# Redesigning a minibinder for a VapC9 PIN-like domain

The starting design was an 81-residue helical minibinder directed at a VapC9 PIN-like domain-containing protein from the TACK group of archaea.

Target sequence: MGETGLLVVLDTSILMLAVEHGIDLFGEISRLVPMLHKCVVLTSVYNELNNMSKSKSNKEKLLARAALKMVSKCEIVNFKENEGADDSILEFAKNNFRKVIVATNDAELRRKLRMLSIPVIYIRESNYLEMDGEVSW

Starting binder: MRRRRRRALDNVDRLFDLFVEAIFEDPELRKAFEDALADAGGSEDPEDAEDEALDAFFDNIDDGDFEDLFDRAFRRLRRQQ

This is the structural model for those sequences.
Amino acid sequence: MGETGLLVVLDTSILMLAVEHGIDLFGEISRLVPMLHKCVVLTSVYNELNNMSKSKSNKEKLLARAALKMVSKCEIVNFKENEGADDSILEFAKNNFRKVIVATNDAELRRKLRMLSIPVIYIRESNYLEMDGEVSW
Amino acid sequence: MRRRRRRALDNVDRLFDLFVEAIFEDPELRKAFEDALADAGGSEDPEDAEDEALDAFFDNIDDGDFEDLFDRAFRRLRRQQ
């Protein structure tokens, strides 16, 4: 990691749903996180999206390749690539406690993150992003 | 809930349709897709042939062309909302 600033870690679900619903993902993140931050995608999530971009479903291919285009605006961080995406995100967040916000619409991952007092950004009402928890560091 | 699901599916379907429309607006990409469709020909079900042609098109399109098509389709989708 570089200097100070918050890391907003994006998972597969938030990226795919943002494409699906036409949401300005990075504009909404900047609204919720007005302080210095950068968007991060772990290699486990990148690999999931890459696999989905090779799906036999052409609609899934389109959505996944569009999500990968959003990833090109993020920092890709190699972290525990051999673990599942949820586990790698949880460990990354623990290792960067008080510096990480996770953006996900996966309810089980959100529950686990909130048990660790990690703030979670998610899509509400299919229209906009909201934060569960606080950046109080 | 049922309206919210229909709207999400409509957006995905509309984005896909707009992407395909953008292909046909570019003569060279249109040619590439039509060639892929012909290679999928002899076909059973026309819908299956179209899916196979799109599959081949996605596999062969370069990243720059894909980004241009997607950007046009996505921009149009957002204007319709």
């Amino acid at each position: 990691m570089g200097e100070t600033g918050l890391l907003v870690v994006l998972d597969t679900s938030i990226l795919m749903l943002a494409v699906e619903h036409g949401i300005d993902l990075f504009g909404e993140i900047s609204r919720l996180v007005p302080m210095l931050h950068k968007c991060v995608v772990l290699t486990s999530v990148y690999n999931e999206l890459n696999n989905m971009s090779k799906s036999k479903s052409n609609k899934e291919k389109l959505l996944a390749r569009a999500a990968l285009k959003m990833v090109s605006k993020c920092e890709i961080v190699n972290f525990k690539e051999n673990e599942g995406a949820d586990d790698s995100i949880l460990e990354f967040a623990k290792n960067n406690f008080r510096k990480v916000i996770v953006a996900t619409n996966d309810a089980e991952l959100r529950r686990k993150l909130r048990m660790l007092s990690i703030p979670v950004i998610y899509i509400r009402e299919s229209n906009y992003l909201e934060m569960d928890g606080e950046v109080s560091w | 809930m049922r309206r919210r699901r229909r709207r999400a599916l409509d957006n995905v379907d509309r984005l896909f349709d707009l992407f395909v429309e953008a292909i046909f607006e570019d003569p060279e990409l249109r040619k590439a897709f039509e060639d892929a469709l012909a290679d999928a020909g002899g076909s059973e079900d026309p819908e299956d042939a179209e899916d196979e042609a799109l599959d081949a098109f996605f596999d062969n399109i370069d990243d720059g062309d894909f980004e241009d098509l997607f950007d046009r389709a996505f921009r149009r989708l957002r204007r319709q909302q």

The binder lay across two stretches of the target: Val19 to Gly22, and a helical face running from Asn58 to Lys69. Its first helix set Val12, Phe16 and Phe19 against that face, around the target's Leu62 and Leu63. Its third helix contributed Phe58, and its fourth Phe66, Phe70 and Phe74. Around these nonpolar groups, binder aspartates formed salt bridges with the target's Lys59, Lys61, Arg65 and Lys69.

All structures and outcomes described here came from computation, and none was checked by experiment. Each mutant was made from, and compared with, the best design so far, called the incumbent.

## Asp55 to Ser

Changing Asp55 to Ser in the third helix left predicted binding about the same. The aspartate had formed a salt bridge with the target's Lys61, and serine replaced it with a hydrogen bond, suggesting that the charge was dispensable here. The starting design remained the incumbent.

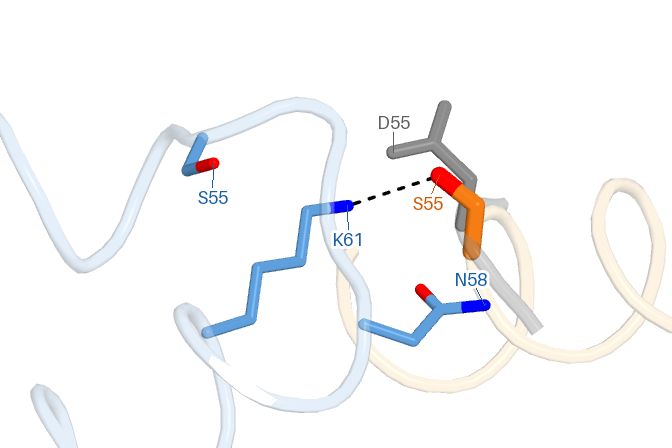
Asp55 to Ser near the target's Ser55, Asn58 and Lys61, with the old side chain in gray, the new one in orange and target residues in blue. The close-ups each come from a single predicted structure, whose polar contacts are dashed; a bond that most other predictions lack is treated as absent in the text.

## Phe16 to Gln, Phe70 to Met and Gln81 to Tyr

The mutant combining Phe16 to Gln, Phe70 to Met and Gln81 to Tyr was predicted to bind far more weakly, and could not be placed reliably on the target. Phe16 had rested against the target's Asn58, Lys59 and Leu62, and Phe70 against Val19 and Ala66, while the terminal Gln81 only grazed His21. Losing nonpolar surface was a plausible cause, although no single change could be blamed.

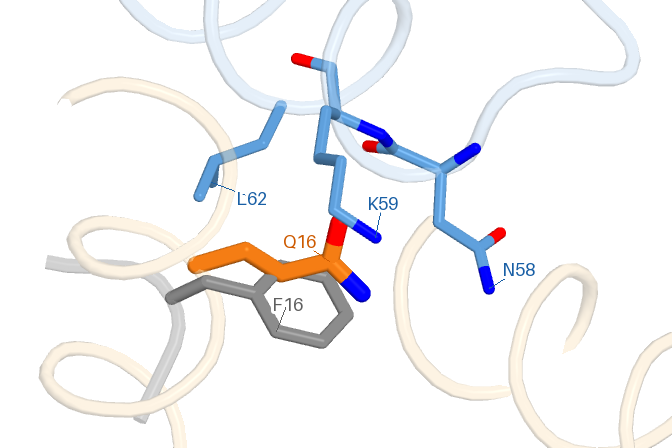
Phe16 to Gln, with the target's Asn58, Lys59 and Leu62.

## Phe16 to Ala and Asp55 to Gln

Pairing Phe16 to Ala with Asp55 to Gln also gave much weaker predicted binding and no dependable pose. Since position 55 had tolerated losing its charge, suspicion fell on alanine, probably too short to cover the target's Leu62. Glutamine at 55 was not tested alone, however.

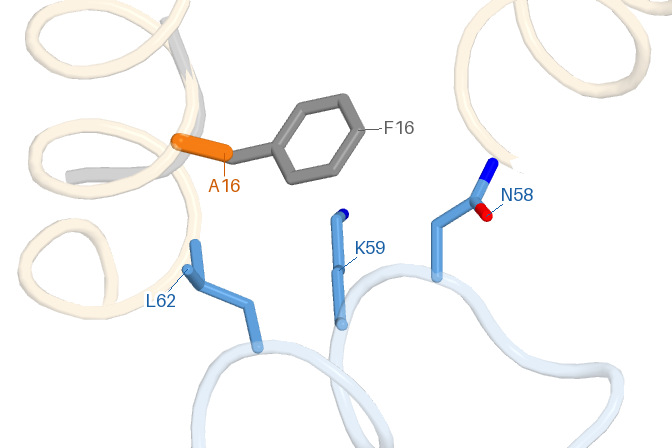
Phe16 to Ala, with the target's Asn58, Lys59 and Leu62.

## Asp13 to Gly

With Asp13 changed to Gly in the first helix, the binder was predicted to bind more weakly. The salt bridge to the target's Lys59 vanished, and a new contact between binder Asn11 and target His21 did not compensate. Glycine's flexibility may also have loosened the helix.

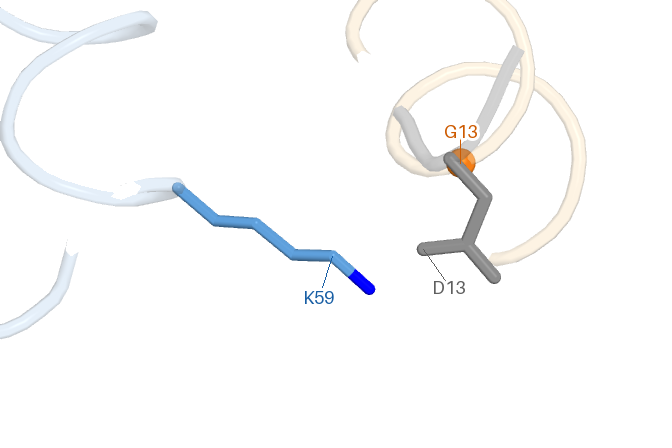
Asp13 to Gly beside the target's Lys59.

## Asp51 to Arg

Asp51 to Arg, in the third helix, weakened predicted binding. A backbone hydrogen bond with the target's Asn58 gave way to glancing contact with Lys56 and Asn58, and binder Asp63 lost its salt bridge to target Arg65. The lysine-rich surface probably disfavored an added positive charge here.

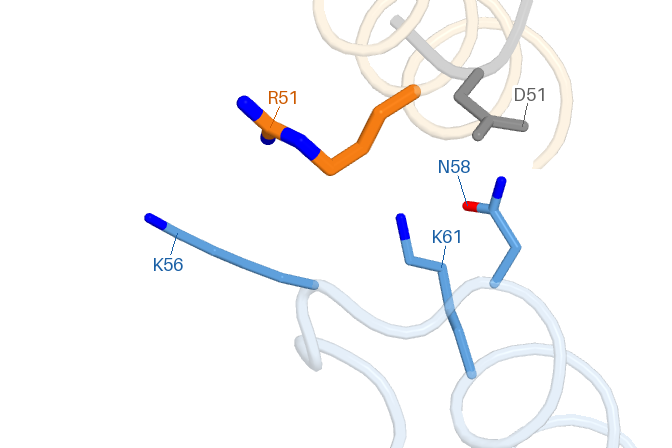
Asp51 to Arg, with the target's Lys56, Asn58 and Lys61.

## Asp63 to Asn, Phe66 to Tyr and Asp71 to Leu

Together, Asp63 to Asn, Phe66 to Tyr and Asp71 to Leu were predicted to make binding far weaker, leaving the pose uncertain. These fourth-helix changes removed the charges paired with the target's Arg65 and Lys69, and added a hydroxyl to the ring lying against its Leu62 and Arg65. Their separate costs could not be told apart.

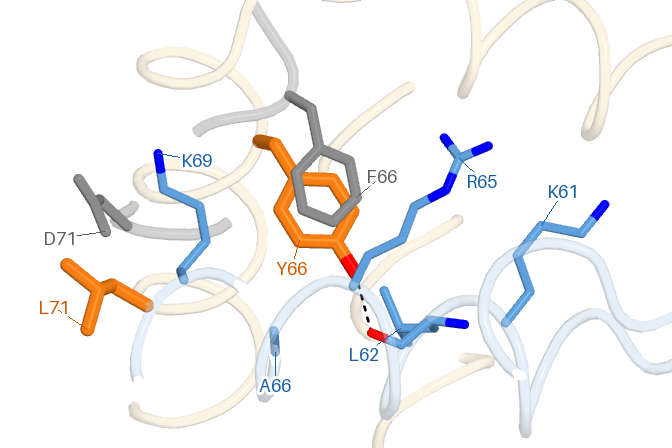
Phe66 to Tyr and Asp71 to Leu, with the target's Leu62, Arg65, Ala66 and Lys69.

## Asp10 to Ser, Phe58 to Met and Phe74 to Leu

The mutant carrying Asp10 to Ser, Phe58 to Met and Phe74 to Leu was predicted to bind far more tightly and became the incumbent. Loop position 10 made no lasting target contact before or after. Met58 kept the packing on the target's Asn58 and Lys61 and the backbone hydrogen bond to Arg65, while Leu74 still lay against its Gly22.

The differences appeared elsewhere. Binder Asn11, Leu54 and Phe66 gained contacts with target His21, Asn58 and Ala66, respectively, while the salt bridge from binder Asp71 to target Lys69 was lost. Replacing rigid rings with more adaptable side chains may have let the helices settle closer, but the credit belonged to the three changes jointly.

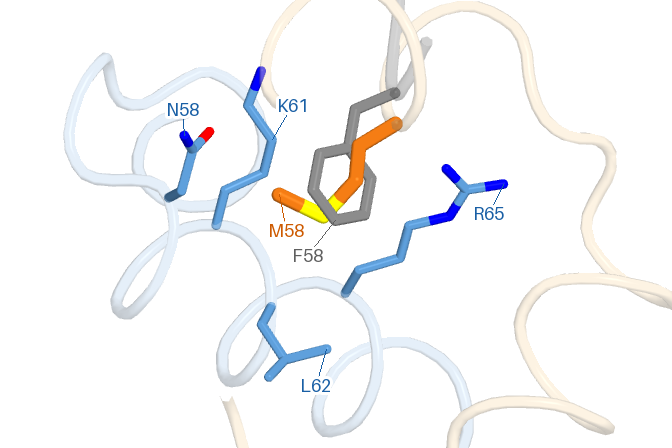
Phe58 to Met among the target's Asn58, Lys61, Leu62 and Arg65.

## Val12 to Pro

Val12 to Pro produced a mutant predicted to bind much more weakly. Valine had touched the target's Glu20, Lys59 and Leu63, whereas proline reached only Glu20. Lacking a backbone amide hydrogen, proline may also have distorted the first helix.

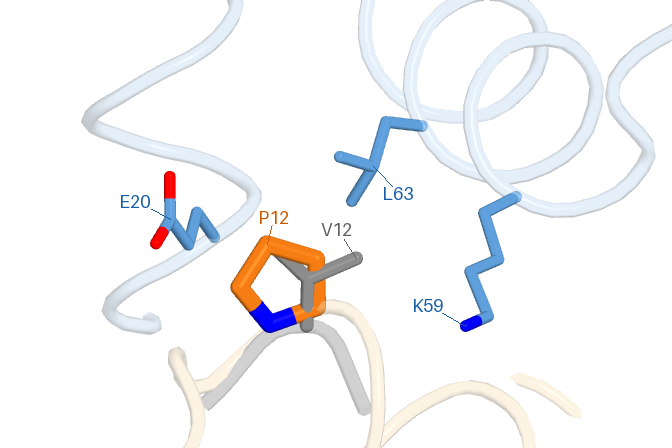
Val12 to Pro, with the target's Glu20, Lys59 and Leu63.

## Met58 to Glu

Predicted binding fell sharply when Met58 was changed to Glu, and no trustworthy pose emerged. The target's nearby Lys61 and Arg65 might seem to invite an acid, but methionine had been packed against its Asn58 and Lys61. A carboxylate in that position probably paid too much for shedding water.

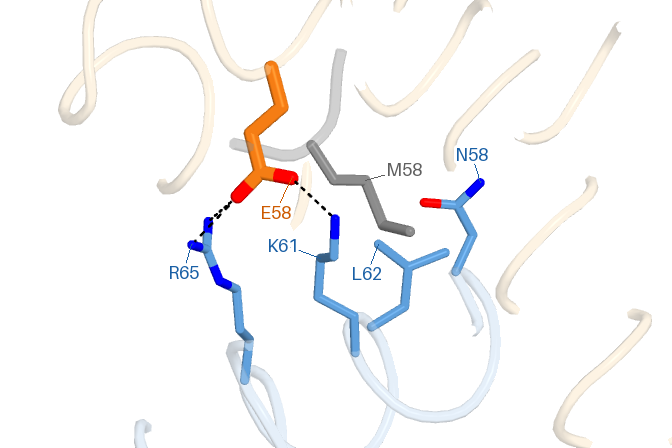
Met58 to Glu among the target's Asn58, Lys61, Leu62 and Arg65.

## Ile61 to Tyr, Phe66 to Trp and Arg78 to Thr

A mutant with Ile61 to Tyr, Phe66 to Trp and Arg78 to Thr was predicted to bind far more weakly, with no clear placement. Ile61, in a loop, had made a backbone hydrogen bond to the target's Arg65. Phe66 had covered target Leu62, Arg65 and Ala66, and Arg78 had bonded to the backbone of target Gly22. Larger rings may have crowded the interface, or threonine may have fallen short of Gly22.

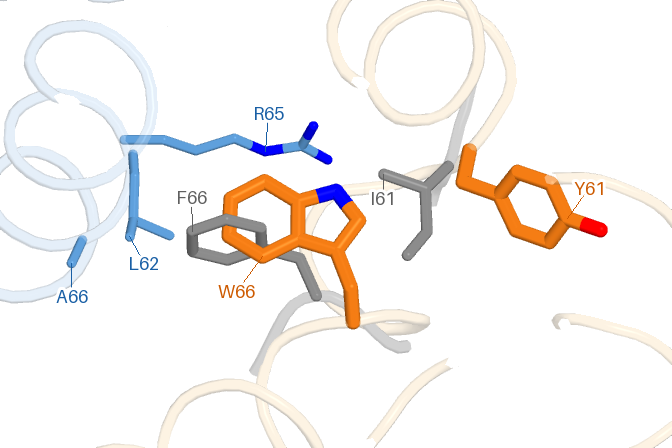
Phe66 to Trp and Ile61 to Tyr near the target's Leu62, Arg65 and Ala66, with the mutant laid onto the incumbent's pose.

## Leu74 to Gln and Arg78 to Lys

With Leu74 to Gln and Arg78 to Lys, the binder was predicted to bind more tightly, and both changes were carried forward. Near the end of the fourth helix, Gln74 still packed on the target's Gly22 and added a hydrogen bond to the backbone of Val19, which leucine's side chain could not make. Lys78 preserved arginine's packing and hydrogen bond at Gly22. The new bond was the likeliest explanation, though neither change was tested alone.

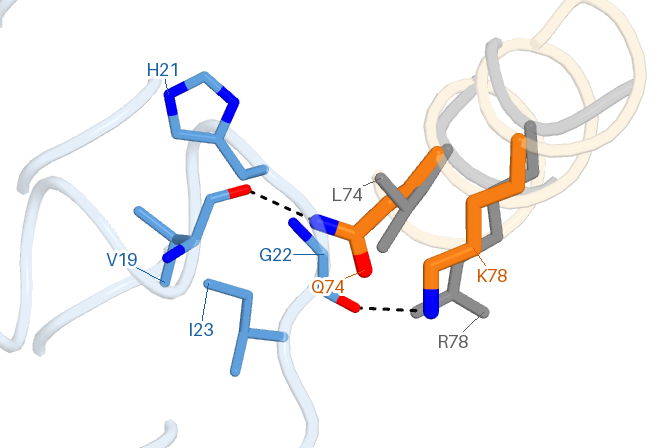
Leu74 to Gln and Arg78 to Lys, with the target's Val19, His21, Gly22 and Ile23.

## Asp13 to Met, Phe66 to Gln and Lys78 to Leu

Combining Asp13 to Met, Phe66 to Gln and Lys78 to Leu gave far weaker predicted binding and shifted the pose. Met13 lost the salt bridge to the target's Lys59, and Leu78 touched Gly22 without bonding to it. Gln66 left the patch around target Leu62 and hydrogen-bonded to Lys61 instead. Binder Asn11 also lost its hydrogen bonds to target Glu20 and His21. New contacts, including a salt bridge from binder Glu67 to target Arg65, did not make up the difference.

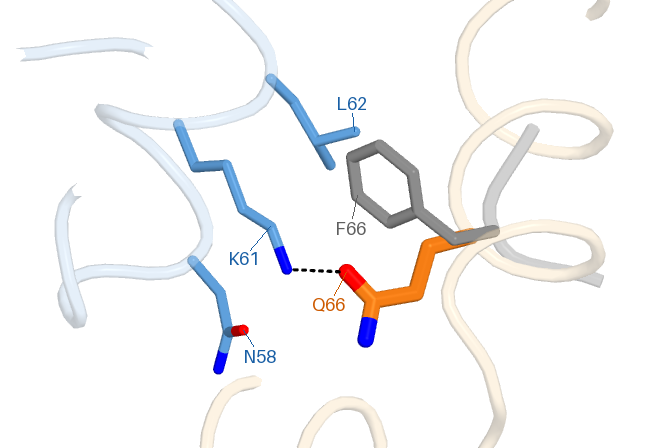
Phe66 to Gln near the target's Asn58, Lys61 and Leu62, with the old binder laid onto the new pose.

## Asn11 to Arg, Leu54 to Thr and Ile61 to Val

The mutant with Asn11 to Arg, Leu54 to Thr and Ile61 to Val was predicted to bind about as well as the incumbent, which was retained. Arg11 still packed on the target's Glu20 and His21 and bonded to the Glu20 backbone, though the hydrogen bond to His21 went. Thr54 still touched target Asn58, and Val61 kept the backbone bond to target Arg65. Binder Met58 additionally reached target Leu62.

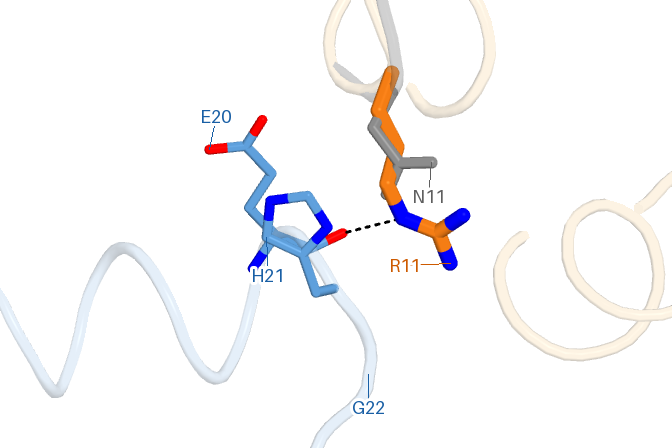
Asn11 to Arg, with the target's Glu20, His21 and Gly22.

## Leu54 to Pro

Leu54 to Pro was predicted to weaken binding. Binder residues 51, 54 and 58 all lost contact with the target's Asn58, and Met58 also left target Lys61, although binder Ala53 gained a backbone bond to Asn58. Since threonine had been tolerated here, proline's disturbance of the third helix was the probable cause.

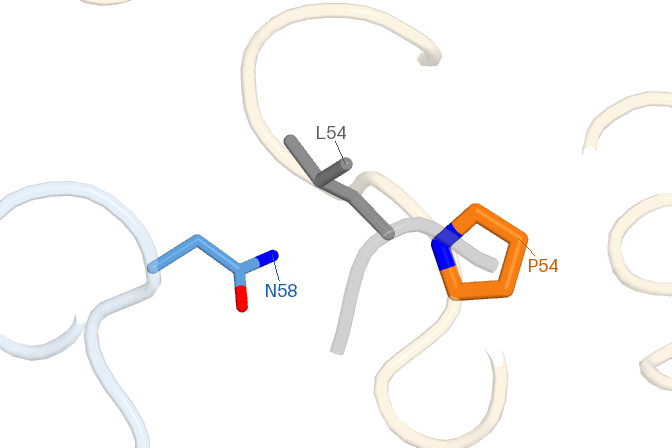
Leu54 to Pro beside the target's Asn58.

## Asp55 to Gly and Glu67 to Lys

Asp55 to Gly with Glu67 to Lys made little difference to predicted binding, and the incumbent stayed. Salt bridges to the target's Lys61 and Lys69 were both lost. However, Gly55 made a backbone hydrogen bond to Lys61, Lys67 still packed on Lys69, and binder Met58 reached target Leu62. Neither acid appeared essential.

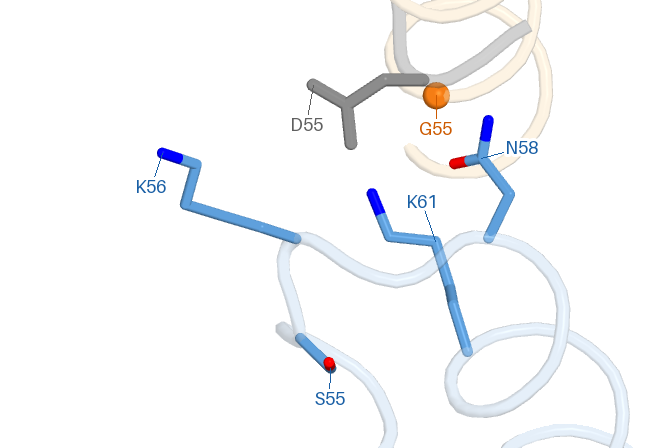
Asp55 to Gly, with the target's Ser55, Lys56, Asn58 and Lys61.

## Met58 to Tyr

Changing Met58 to Tyr yielded a binder predicted to bind far more weakly. Tyrosine kept methionine's contacts and added a hydrogen bond to the backbone of target Asn58, while binder Asp59 lost its salt bridge to target Lys61. These contacts hardly explained so large a loss. The bulky, polar-tipped ring may simply have fitted poorly.

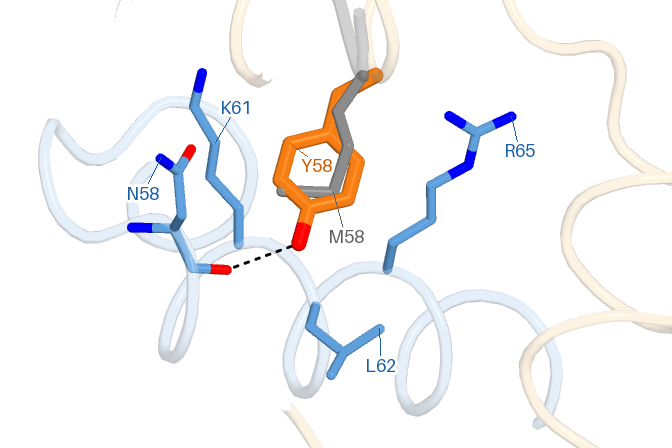
Met58 to Tyr among the target's Asn58, Lys61, Leu62 and Arg65.

## Phe16 to Leu

The Phe16 to Leu mutant was predicted to bind more tightly and became the incumbent. Leucine kept contact with the target's Asn58 and Leu62 but gave up Lys59, and binder Val12 left target Glu20. In exchange, binder Leu15 and Met58 reached target Leu62, and Asp55 gained a backbone bond to target Asn58. Leucine probably let its neighbors close in while supplying the nonpolar bulk that alanine and glutamine lacked.

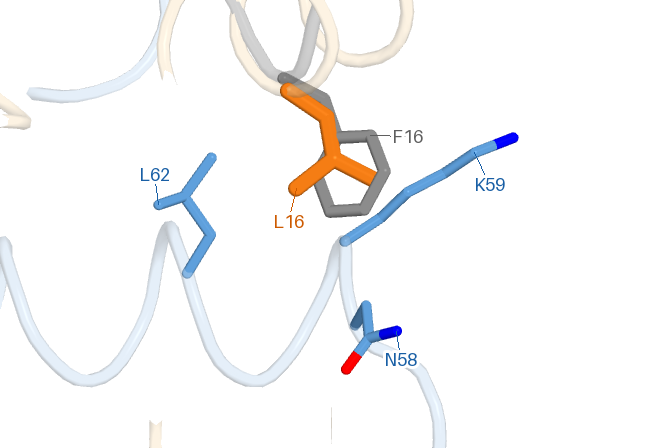
Phe16 to Leu, with the target's Asn58, Lys59 and Leu62.

## Leu15 to Asn, Gln74 to Thr and Lys78 to Ile

Leu15 to Asn, Gln74 to Thr and Lys78 to Ile were together predicted to weaken binding greatly, and no convincing pose was found. Asparagine put a polar group where leucine had covered the target's Leu62. The shorter, branched residues at 74 and 78 were poorly suited to keeping the hydrogen bonds to the target's Val19 and Gly22. Any of these could have contributed.

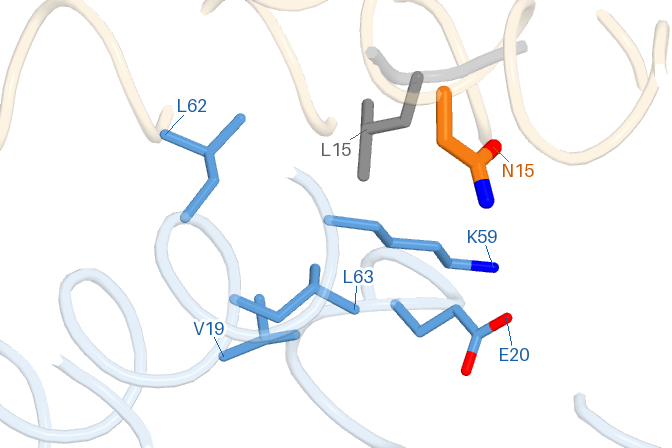
Leu15 to Asn near the target's Val19, Glu20, Lys59, Leu62 and Leu63.

## What the target wants from a binder

The best design overall carried Asp10 to Ser, Phe16 to Leu, Phe58 to Met, Phe74 to Gln (by way of Leu) and Arg78 to Lys. It was predicted to bind far more tightly than the starting design, with a confidently modelled interface.

Final binder: MRRRRRRALSNVDRLLDLFVEAIFEDPELRKAFEDALADAGGSEDPEDAEDEALDAFMDNIDDGDFEDLFDRAQRRLKRQQ

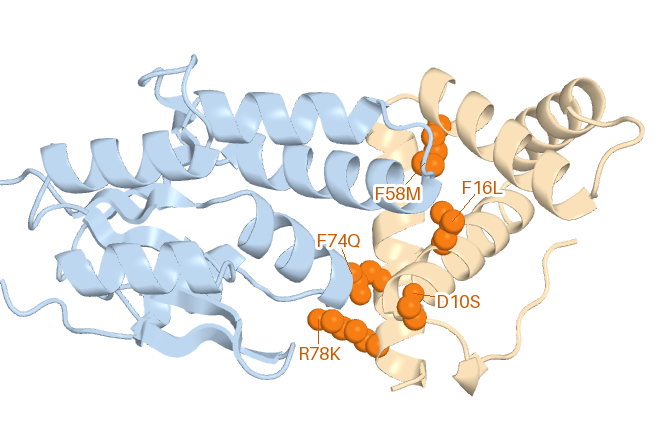
The final complex, with the target in pale blue, the binder in pale orange and side chains that differ from the start as orange spheres.

The predictions favored a closely fitted nonpolar cluster around the target's Leu62, formed by binder Leu15, Leu16, Phe19, Met58, Phe66 and Phe70, with Val12 covering target Leu63. Medium-sized aliphatic side chains suited positions 16 and 58. Every mutant that replaced Phe66 fared much worse, although each carried other changes.

At the edges, the predictions favored long hydrogen-bond donors at binder positions 74 and 78, reaching the backbone of target Val19 and Gly22. They also favored keeping Asp13 opposite target Lys59 and Asp51 near target Asn58, whereas binder positions 11, 55 and 67 were more forgiving. They disfavored proline in the contacting helices, glutamate or tyrosine at 58, arginine at 51 and, less certainly, small or polar residues in the central cluster.